# Side-chain swaps in a nanobody against a Bacteroidota nucleotidyltransferase domain-containing protein

Target, a nucleotidyltransferase domain-containing protein from Bacteroidota: MIELKPYHKAIQEICKSQGVKRLELFGSYARNDFKKDSDMDFLVEFDLKQSGIFDRYLALLEALEKIFRKKVDLVEISSIKNPILLKSVSQDRKTVYEA

Starting nanobody (both chains numbered sequentially): EVQLQASGGGLVQAGGSLRLSCAASGRTSDILNVAWFRQAPGKEREFVTAILWRGDITSYTDSVKGRFTISRDNAKNTVYLEMNSLKPEDTAVYYCATRVKFSGGKVSDLYAYDYWGQGTQVTVSS

Predicted starting complex, target first:
């Protein structure tokens, strides 16, 4: 199980600054079955009352890769169209940040 | 280092369509996003649209929403701009550009972009 507590302050700062409502870990890191070269999978929900979601997404992505020193796959919640993917994400999520 | 090759421009009548391509080569794994900018004669280069390299989020300037569509084919390292319902005011040289380093600039800020392709001319006759 990846330990998130050492990263809590940095995650809180970037999520607050980028208007994140919710950030969740999913996939192999949430299930604790990741391999050395596995990407970290995050699901993000942004506050849509604020503009600039494109740049906020990039800022969050860069920050997460810097924080964890790993390749990050950052999925924005409204982009999930595949019902099989949606079900999988729902089953294996671990909350990382909530506003 | 990233190299960009824009193509697909041409002459078209108002109401017509064109598809532009921006093929990327070099260190393409470093790309954060691709954008299209355009420059009409005597005007400043302006933002048209952008797409993330590894995501589905897009951005469009208001004047092209509903008429232009940006898409990506990562197997070919190529971004496309489908331009429909073209108007004479869309006449410009179109440039693709990439950011490979996030410096906090906006997607529409042309000075935030690290690599630029050569332009391709789009001319819309009335």
């Amino acid at each position: 199980m990846i330990e998130l507590k050492p990263y809590h302050k940095a995650i809180q700062e970037i999520c607050k600054s980028q208007g994140v409502k919710r950030l969740e870990l999913f996939g192999s890191y949430a299930r604790n079955d990741f391999k050395k070269d596995s990407d970290m999978d995050f699901l993000v929900e942004f506050d849509l009352k604020q503009s600039g979601i494109f740049d906020r997404y990039l800022a969050l992505l860069e920050a997460l890769e810097k924080i964890f020193r790993k390749k990050v796959d950052l999925v924005e919640i409204s982009s999930i169209k595949n019902p099989i993917l949606l079900k999988s994400v729902s089953q294996d999520r671990k909350t990382v940040y909530e506003a | 280092e990233v190299q960009l090759q824009a193509s697909g421009g041409g002459l078209v009548q108002a109401g017509g369509s064109l598809r532009l391509s921006c093929a990327a080569s070099g260190r393409t794994s470093d790309i954060l996003n691709v954008a299209w900018f355009r420059q009409a004669p005597g005007k400043e280069r302006e933002f048209v649209t952008a797409i993330l390299w590894r995501g589905d989020i897009t951005s469009y300037t208001d004047s092209v929403k509903g008429r232009f569509t940006i898409s990506r084919d990562n197997a070919k390292n190529t971004v496309y701009l489908e331009m429909n319902s073209l108007k004479p005011e869309d006449t410009a040289v179109y440039y693709c550009a990439t950011r490979v380093k996030f410096s906090g600039g906006k997607v529409s800020d042309l000075y935030a972009y690290d690599y630029w392709g050569q332009g391709t001319q789009v001319t819309v006759s009335s």

All structures, and all judgements of whether a swap raised, lowered or preserved binding, were computed rather than measured.

## 1. Positions 32 and 51

Under L32I in CDR1 and I51V in CDR2, the nanobody's predicted affinity moved upward. Ile32 rested against target Leu58, which leucine had only grazed, while position 51 stayed peripheral to target Phe54. Binder Phe102 gained target Leu61 but left Ala59, and binder Lys106 reached target Asp55. Salt bridges from binder Arg54 and Arg99 to target Glu65 and Asp55, respectively, disappeared, suggesting that nonpolar packing mattered more. This candidate became the template.

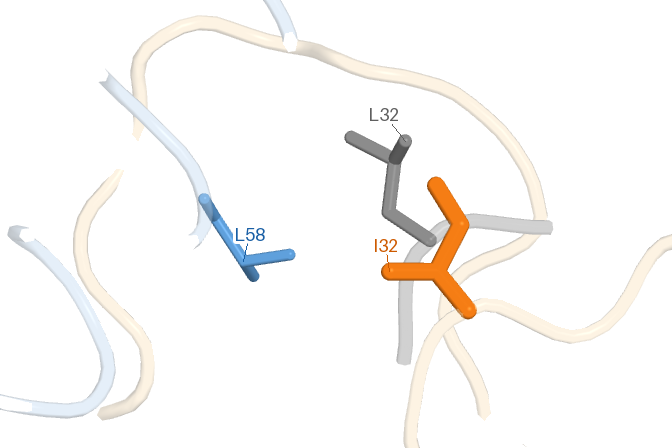
L32I beside target Leu58, with the old side chain gray, the new one orange and target residues blue. Each close-up shows one of several predicted models, with close polar atoms joined by dashes; only those that persist from model to model count as bonds in the text.

## 2. Positions 102 and 106

What the CDR3 swaps F102Y and K106N did to predicted binding was weaken it. Tyr102 kept target Glu62 but exchanged Leu61 for Leu58 and Ala59, and the shorter Asn106 hardly reached target Asp55. A new salt bridge between binder Arg54 and target Asp73 did not compensate. Either a hydroxyl near leucines or the loss of lysine beside an acid could have been responsible.

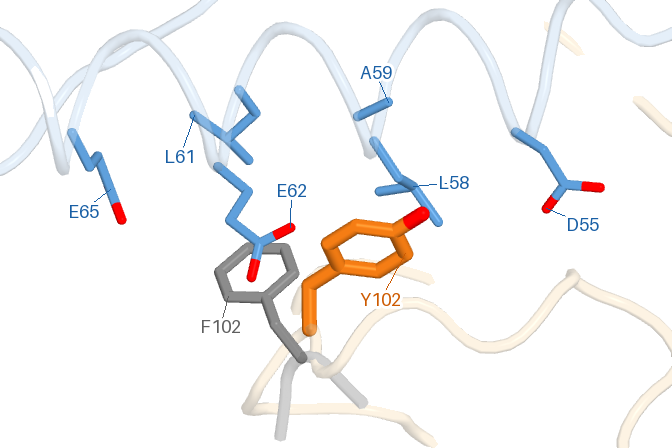
F102Y with target Leu58, Ala59, Leu61 and Glu62.

## 3. Positions 32 and 33

Against the template, the candidate carrying I32V and N33W in CDR1 lost heavily on predicted affinity. Ile32 and Asn33 had touched target Leu58 and Phe54, respectively, but the new complex could not be modelled reliably. Tryptophan may have been too large for the space beside Phe54, although no contacts were available to confirm this.

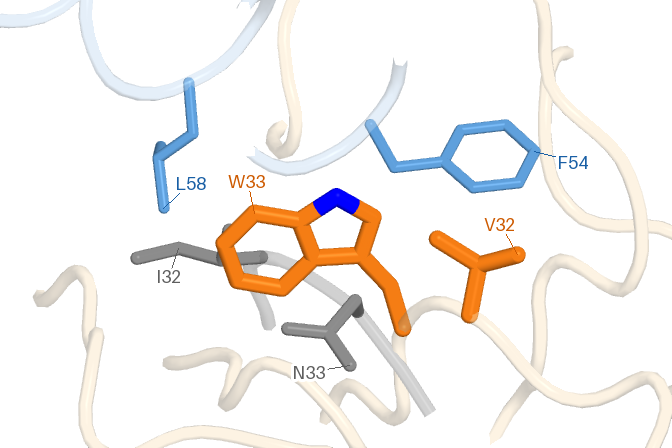
N33W and I32V with target Phe54 and Leu58.

## 4. Position 57

Under I57Q in CDR2, the expected affinity fell. Ile57 had lain against target Ile53, Phe54, Tyr57 and Glu76, whereas glutamine retained only the aromatic residues. This isolated swap suggested that a branched hydrocarbon suited the largely nonpolar patch better than a flexible, polar amide.

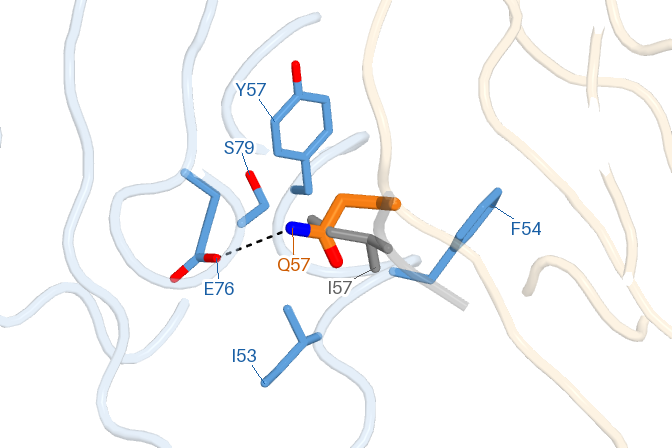
I57Q with target Ile53, Phe54, Tyr57 and Glu76.

## 5. Position 107

V107G in CDR3 left predicted binding about as it was. Glycine gave up valine's packing against target Phe54 and Asp55, and binder Ile32 lost target Leu58, but the backbone hydrogen bond from position 107 to Asp55 survived. The main chain therefore appeared to matter more here than the side chain. The template kept valine.

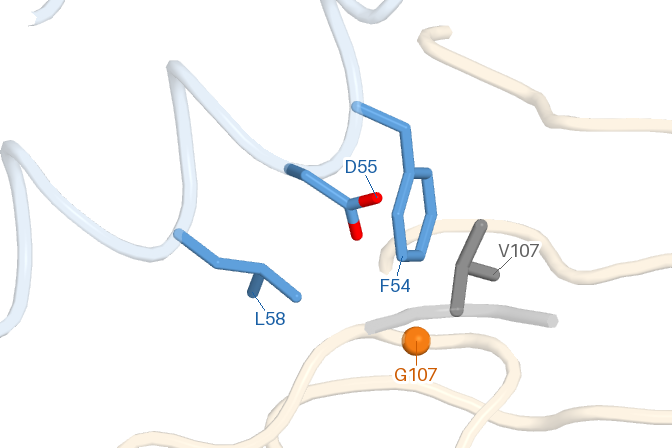
V107G with target Phe54, Asp55 and Leu58.

## 6. Position 99

Against the template, the CDR3 variant R99M won on predicted affinity. Arg99 had only skirted target Phe54, Asp55 and Leu58, whereas methionine settled against Leu58. Replacing an unpaired charge with a flexible nonpolar chain probably suited this surface.

The pose also shifted. Binder Ile32 moved from target Leu58 to Leu61, and binder Arg54 formed a salt bridge with target Asp73, while binder Leu52 and Ile57 lost target Leu58 and Tyr57, respectively. Met99 was carried forward.

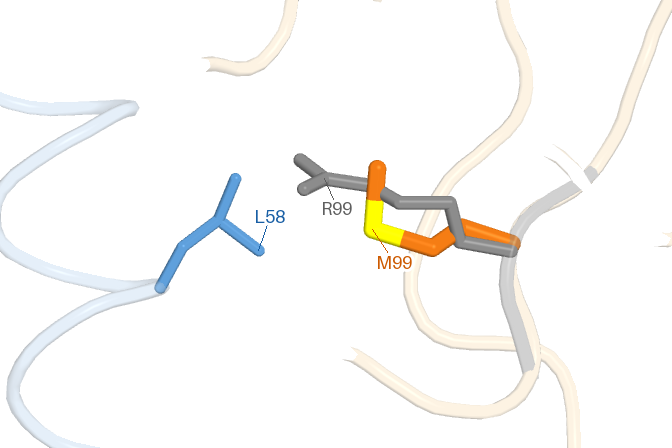
R99M beside target Leu58, with the old binder laid onto the new pose.

## 7. Positions 56, 102 and 105

Under D56V in CDR2 with F102L and G105R in CDR3, the computed affinity rose. Leu102 added target Leu61 to phenylalanine's contacts with Leu58 and Glu62, plausibly fitting the helix more closely. Val56 leaned on target Ser79, giving up aspartate's backbone hydrogen bonds to Glu76 and Ser78 and its salt bridge to Lys81. Position 105 made no lasting contact before or after.

Binder Ile57 regained target Tyr57, while binder Ile32 left target Leu61 and binder Arg54 stopped packing against target Asp73 and Val75. No swap could be credited alone, and all three entered the template.

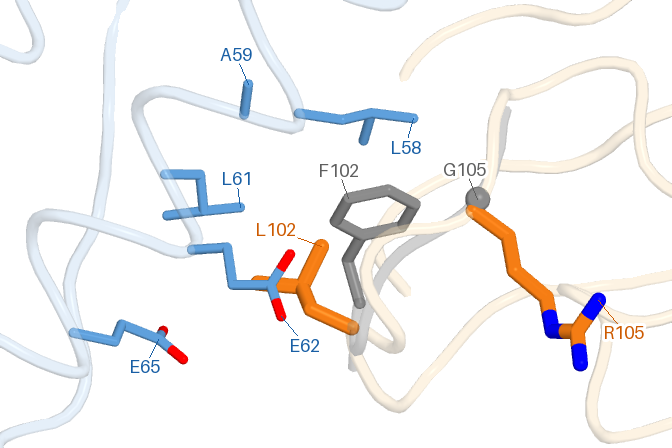
F102L and G105R with target Leu58, Leu61 and Glu62.

## 8. Positions 33 and 57

What N33V and I57W did to modelled binding was weaken it sharply. Val33 kept target Phe54 and added Leu58. Trp57 reached target Leu48 but lost Tyr57, and nearby binder Ser59 came away from Phe54. The bulky indole may have disturbed the fit around the aromatic residues, though valine could have contributed.

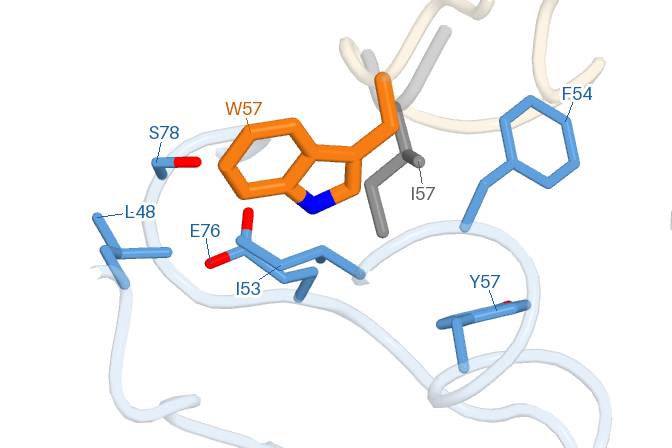
I57W with target Leu48, Ile53, Phe54, Tyr57 and Glu76.

## 9. Positions 32 and 51

Against the template, the I32V and V51Y candidate lost on predicted affinity. Both positions remained marginal, 32 near target Leu58 and Leu61, and 51 near target Phe54. Contact with Leu58 passed from binder Leu102 to Val107, so the effect may have been indirect. Because Val32 allowed a modelled complex here, Trp33 became the likelier cause of candidate 3's result.

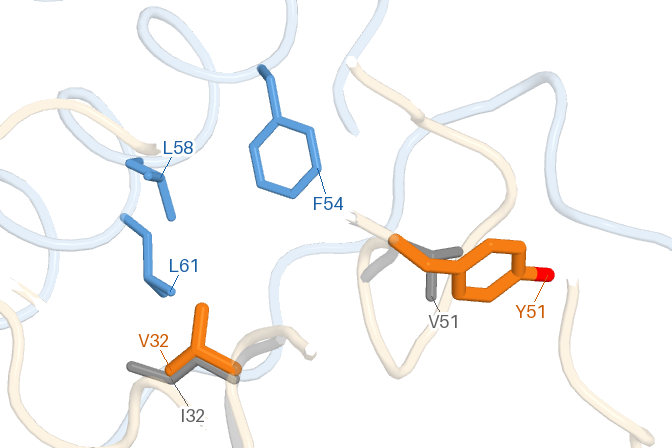
I32V and V51Y with target Phe54, Leu58 and Leu61.

## 10. Positions 52 and 102

Under L52Q in CDR2 and L102M in CDR3, the predicted affinity dropped steeply. Gln52 kept target Phe54 but lost Tyr57, and Met102 kept target Leu61 and Glu62 but lost Leu58. Each swap thus removed a hydrophobic contact, and glutamine also placed a polar group beside an aromatic ring.

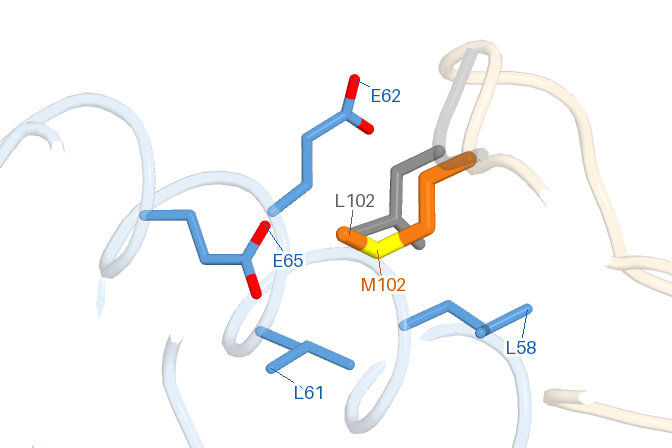
L102M with target Leu58, Leu61 and Glu62.

## 11. Position 33

N33S left the expected strength of binding essentially unchanged. Serine touched target Phe54 as asparagine had, so the amide seemed dispensable. Small polar residues were tolerated here, whereas valine and tryptophan had appeared only in much poorer double variants. The template kept Asn33.

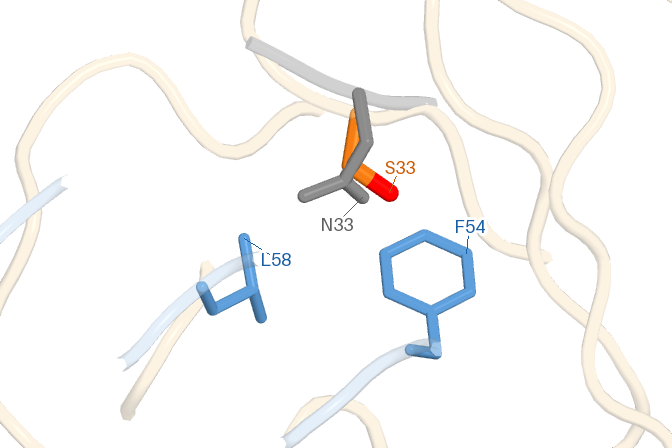
N33S with target Phe54 and Leu58.

## 12. Positions 50 and 102

Against the template, the candidate with A50I in CDR2 and L102W in CDR3 lost by a wide margin on predicted affinity. No dependable binding arrangement emerged. Ala50 had sat against target Phe54, and Leu102 against target Leu58, Leu61 and Glu62, so enlarging either could have crowded the interface.

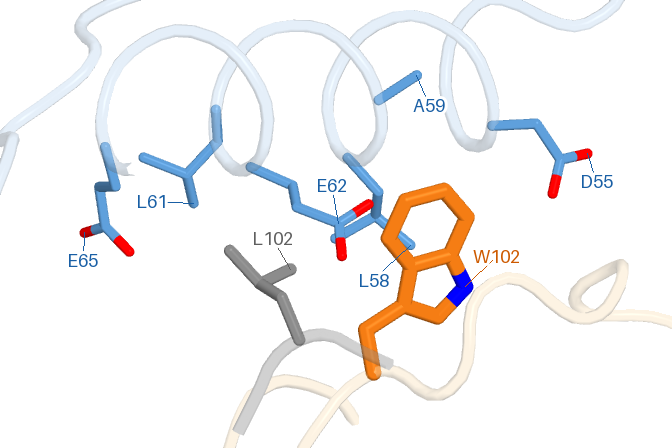
L102W with target Leu58, Leu61 and Glu62.

## 13. Positions 52, 56 and 102

Under L52I, V56P and L102Y, the computed affinity moved far downward. Ile52 retained target Phe54 and Tyr57, and Pro56 retained target Ser79. Tyr102 touched target Ala59 in place of Leu61, and binder Gly104 lost its backbone hydrogen bond to target Glu62. The visible changes pointed to tyrosine displacing CDR3, although the CDR2 swaps could not be excluded.

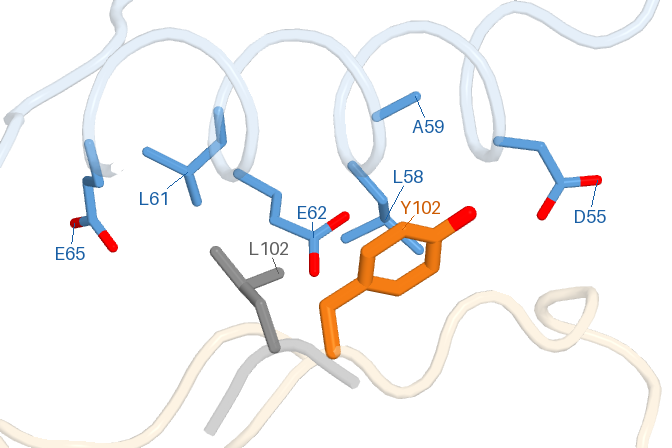
L102Y with target Leu58, Ala59, Leu61 and Glu62.

## 14. Positions 52, 56 and 107

L52E, V56R and V107I together weakened predicted binding. Glu52 still touched target Phe54 and Tyr57, Arg56 added a salt bridge to target Asp73, and Ile107 kept its backbone bond while extending its packing to target Asp55 and Leu58. These gains did not explain the decline, which may have reflected the cost of burying a carboxylate against aromatic rings.

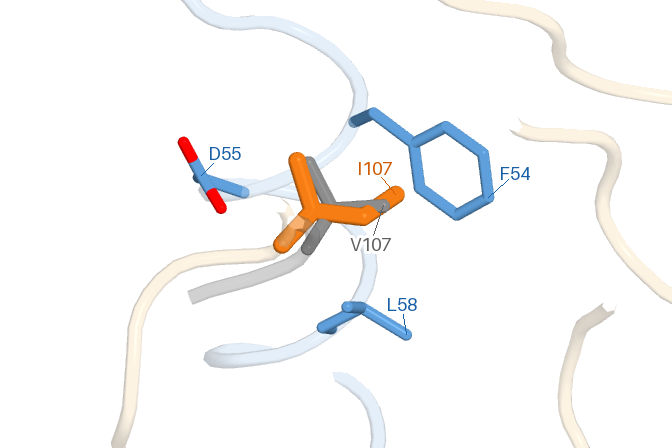
V107I with target Phe54, Asp55 and Leu58.

## 15. Positions 52, 102 and 106

Against the template, the L52M, L102V and K106R candidate lost on expected affinity. Met52 added target Glu76, and Arg106 lay against target Asp55 as lysine had. The shorter Val102 no longer reached target Leu58, and binder Ile57 lost target Tyr57. These losses apparently outweighed binder Ile32's contact with target Leu61 and a main-chain hydrogen bond between binder Arg54 and target Glu76.

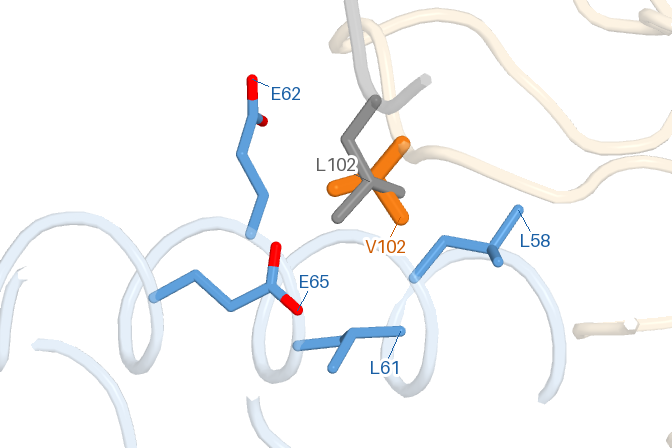
L102V with target Leu58, Leu61 and Glu62.

## 16. Positions 52 and 107

Under L52I and V107P, the modelled affinity fell substantially. Ile52 preserved leucine's contacts. Pro107 touched target Phe54, Asp55 and Leu58 but, lacking an amide hydrogen, lost the backbone bond to Asp55 that valine, glycine and isoleucine had all made. Binder Gly104 and Lys106 also released target Glu62 and Asp55, respectively. New contacts, including a salt bridge from binder Asp30 to target Lys71, did not offset this apparent loosening of CDR3.

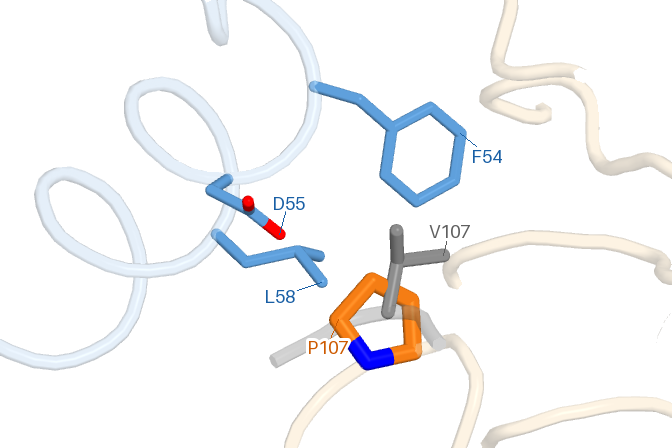
V107P with target Phe54, Asp55 and Leu58.

## 17. Positions 50, 59 and 102

What A50V, S59W and L102N did to predicted binding was weaken it greatly. Val50 and Trp59, both in CDR2, still met target Phe54 but may have crowded it. Asn102 hydrogen-bonded to target Glu62 and the backbone of Leu58, yet lost Leu61. Binder Ile57, Gly104 and Lys106 lost target Tyr57, Glu62 and Asp55, respectively, which the new polar bonds, including binder Asp30 to target Lys71, did not make up for.

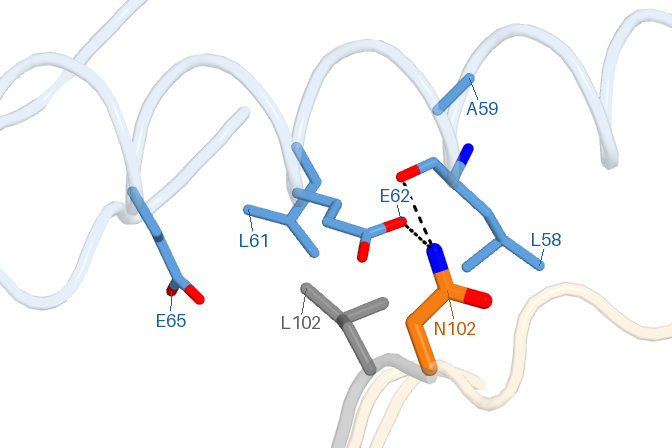
L102N with target Leu58, Leu61 and Glu62.

## 18. Positions 51, 57 and 102

Against the template, the V51I, I57L and L102Y candidate lost heavily on computed affinity. Ile51 remained peripheral. Leu57, like glutamine earlier, lost target Ile53 and Glu76, suggesting that shape mattered as well as hydrophobicity. Tyr102 again traded target Leu61 for Ala59, and binder Gly104 lost its bond to target Glu62. Binder Arg54 also approached the like-charged target Lys71.

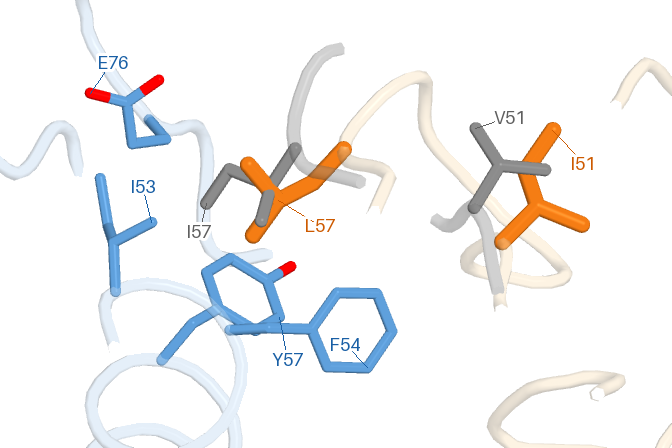
I57L and V51I with target Ile53, Phe54, Tyr57 and Glu76.

## The resulting design and the target's preferences

Candidate 7 was the best overall, carrying L32I, I51V, D56V, R99M, F102L and G105R. Its interface was modelled with confidence, and its predicted binding far exceeded that of the starting nanobody.

Final sequence: EVQLQASGGGLVQAGGSLRLSCAASGRTSDIINVAWFRQAPGKEREFVTAVLWRGVITSYTDSVKGRFTISRDNAKNTVYLEMNSLKPEDTAVYYCATMVKLSGRKVSDLYAYDYWGQGTQVTVSS

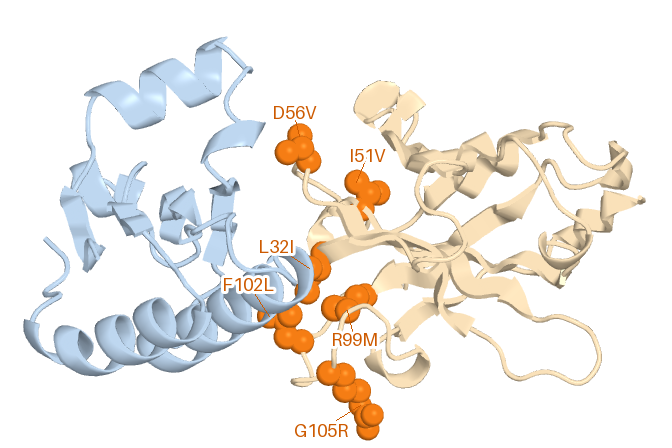
The final complex, with the target pale blue, the binder pale orange and side chains differing from the start as orange spheres.

The predictions favored nonpolar side chains of moderate size against the target's helical face from Ile53 to Glu62. Target Phe54 was central, surrounded by binder Asn33, Ala50, Leu52, Ile57, Ser59 and Val107. Isoleucine was preferred at 57, methionine over arginine at 99, and asparagine or serine served equally at 33. Leucine at 52 and 102 and small residues at 50 and 59 were also favored, although these were tested only in combined swaps. Leu102 alone among the residues tried there spanned target Leu58, Leu61 and Glu62.

The favored design also secured CDR3 through backbone hydrogen bonds from Gly104 to target Glu62 and from position 107 to target Asp55, with binder Lys106 alongside. The predictions argued against proline at 107, bulky residues around target Phe54, polar residues at binder 52 or 57, and tyrosine or tryptophan at 102. Added salt bridges at the rim did not rescue candidates that compromised this hydrophobic core.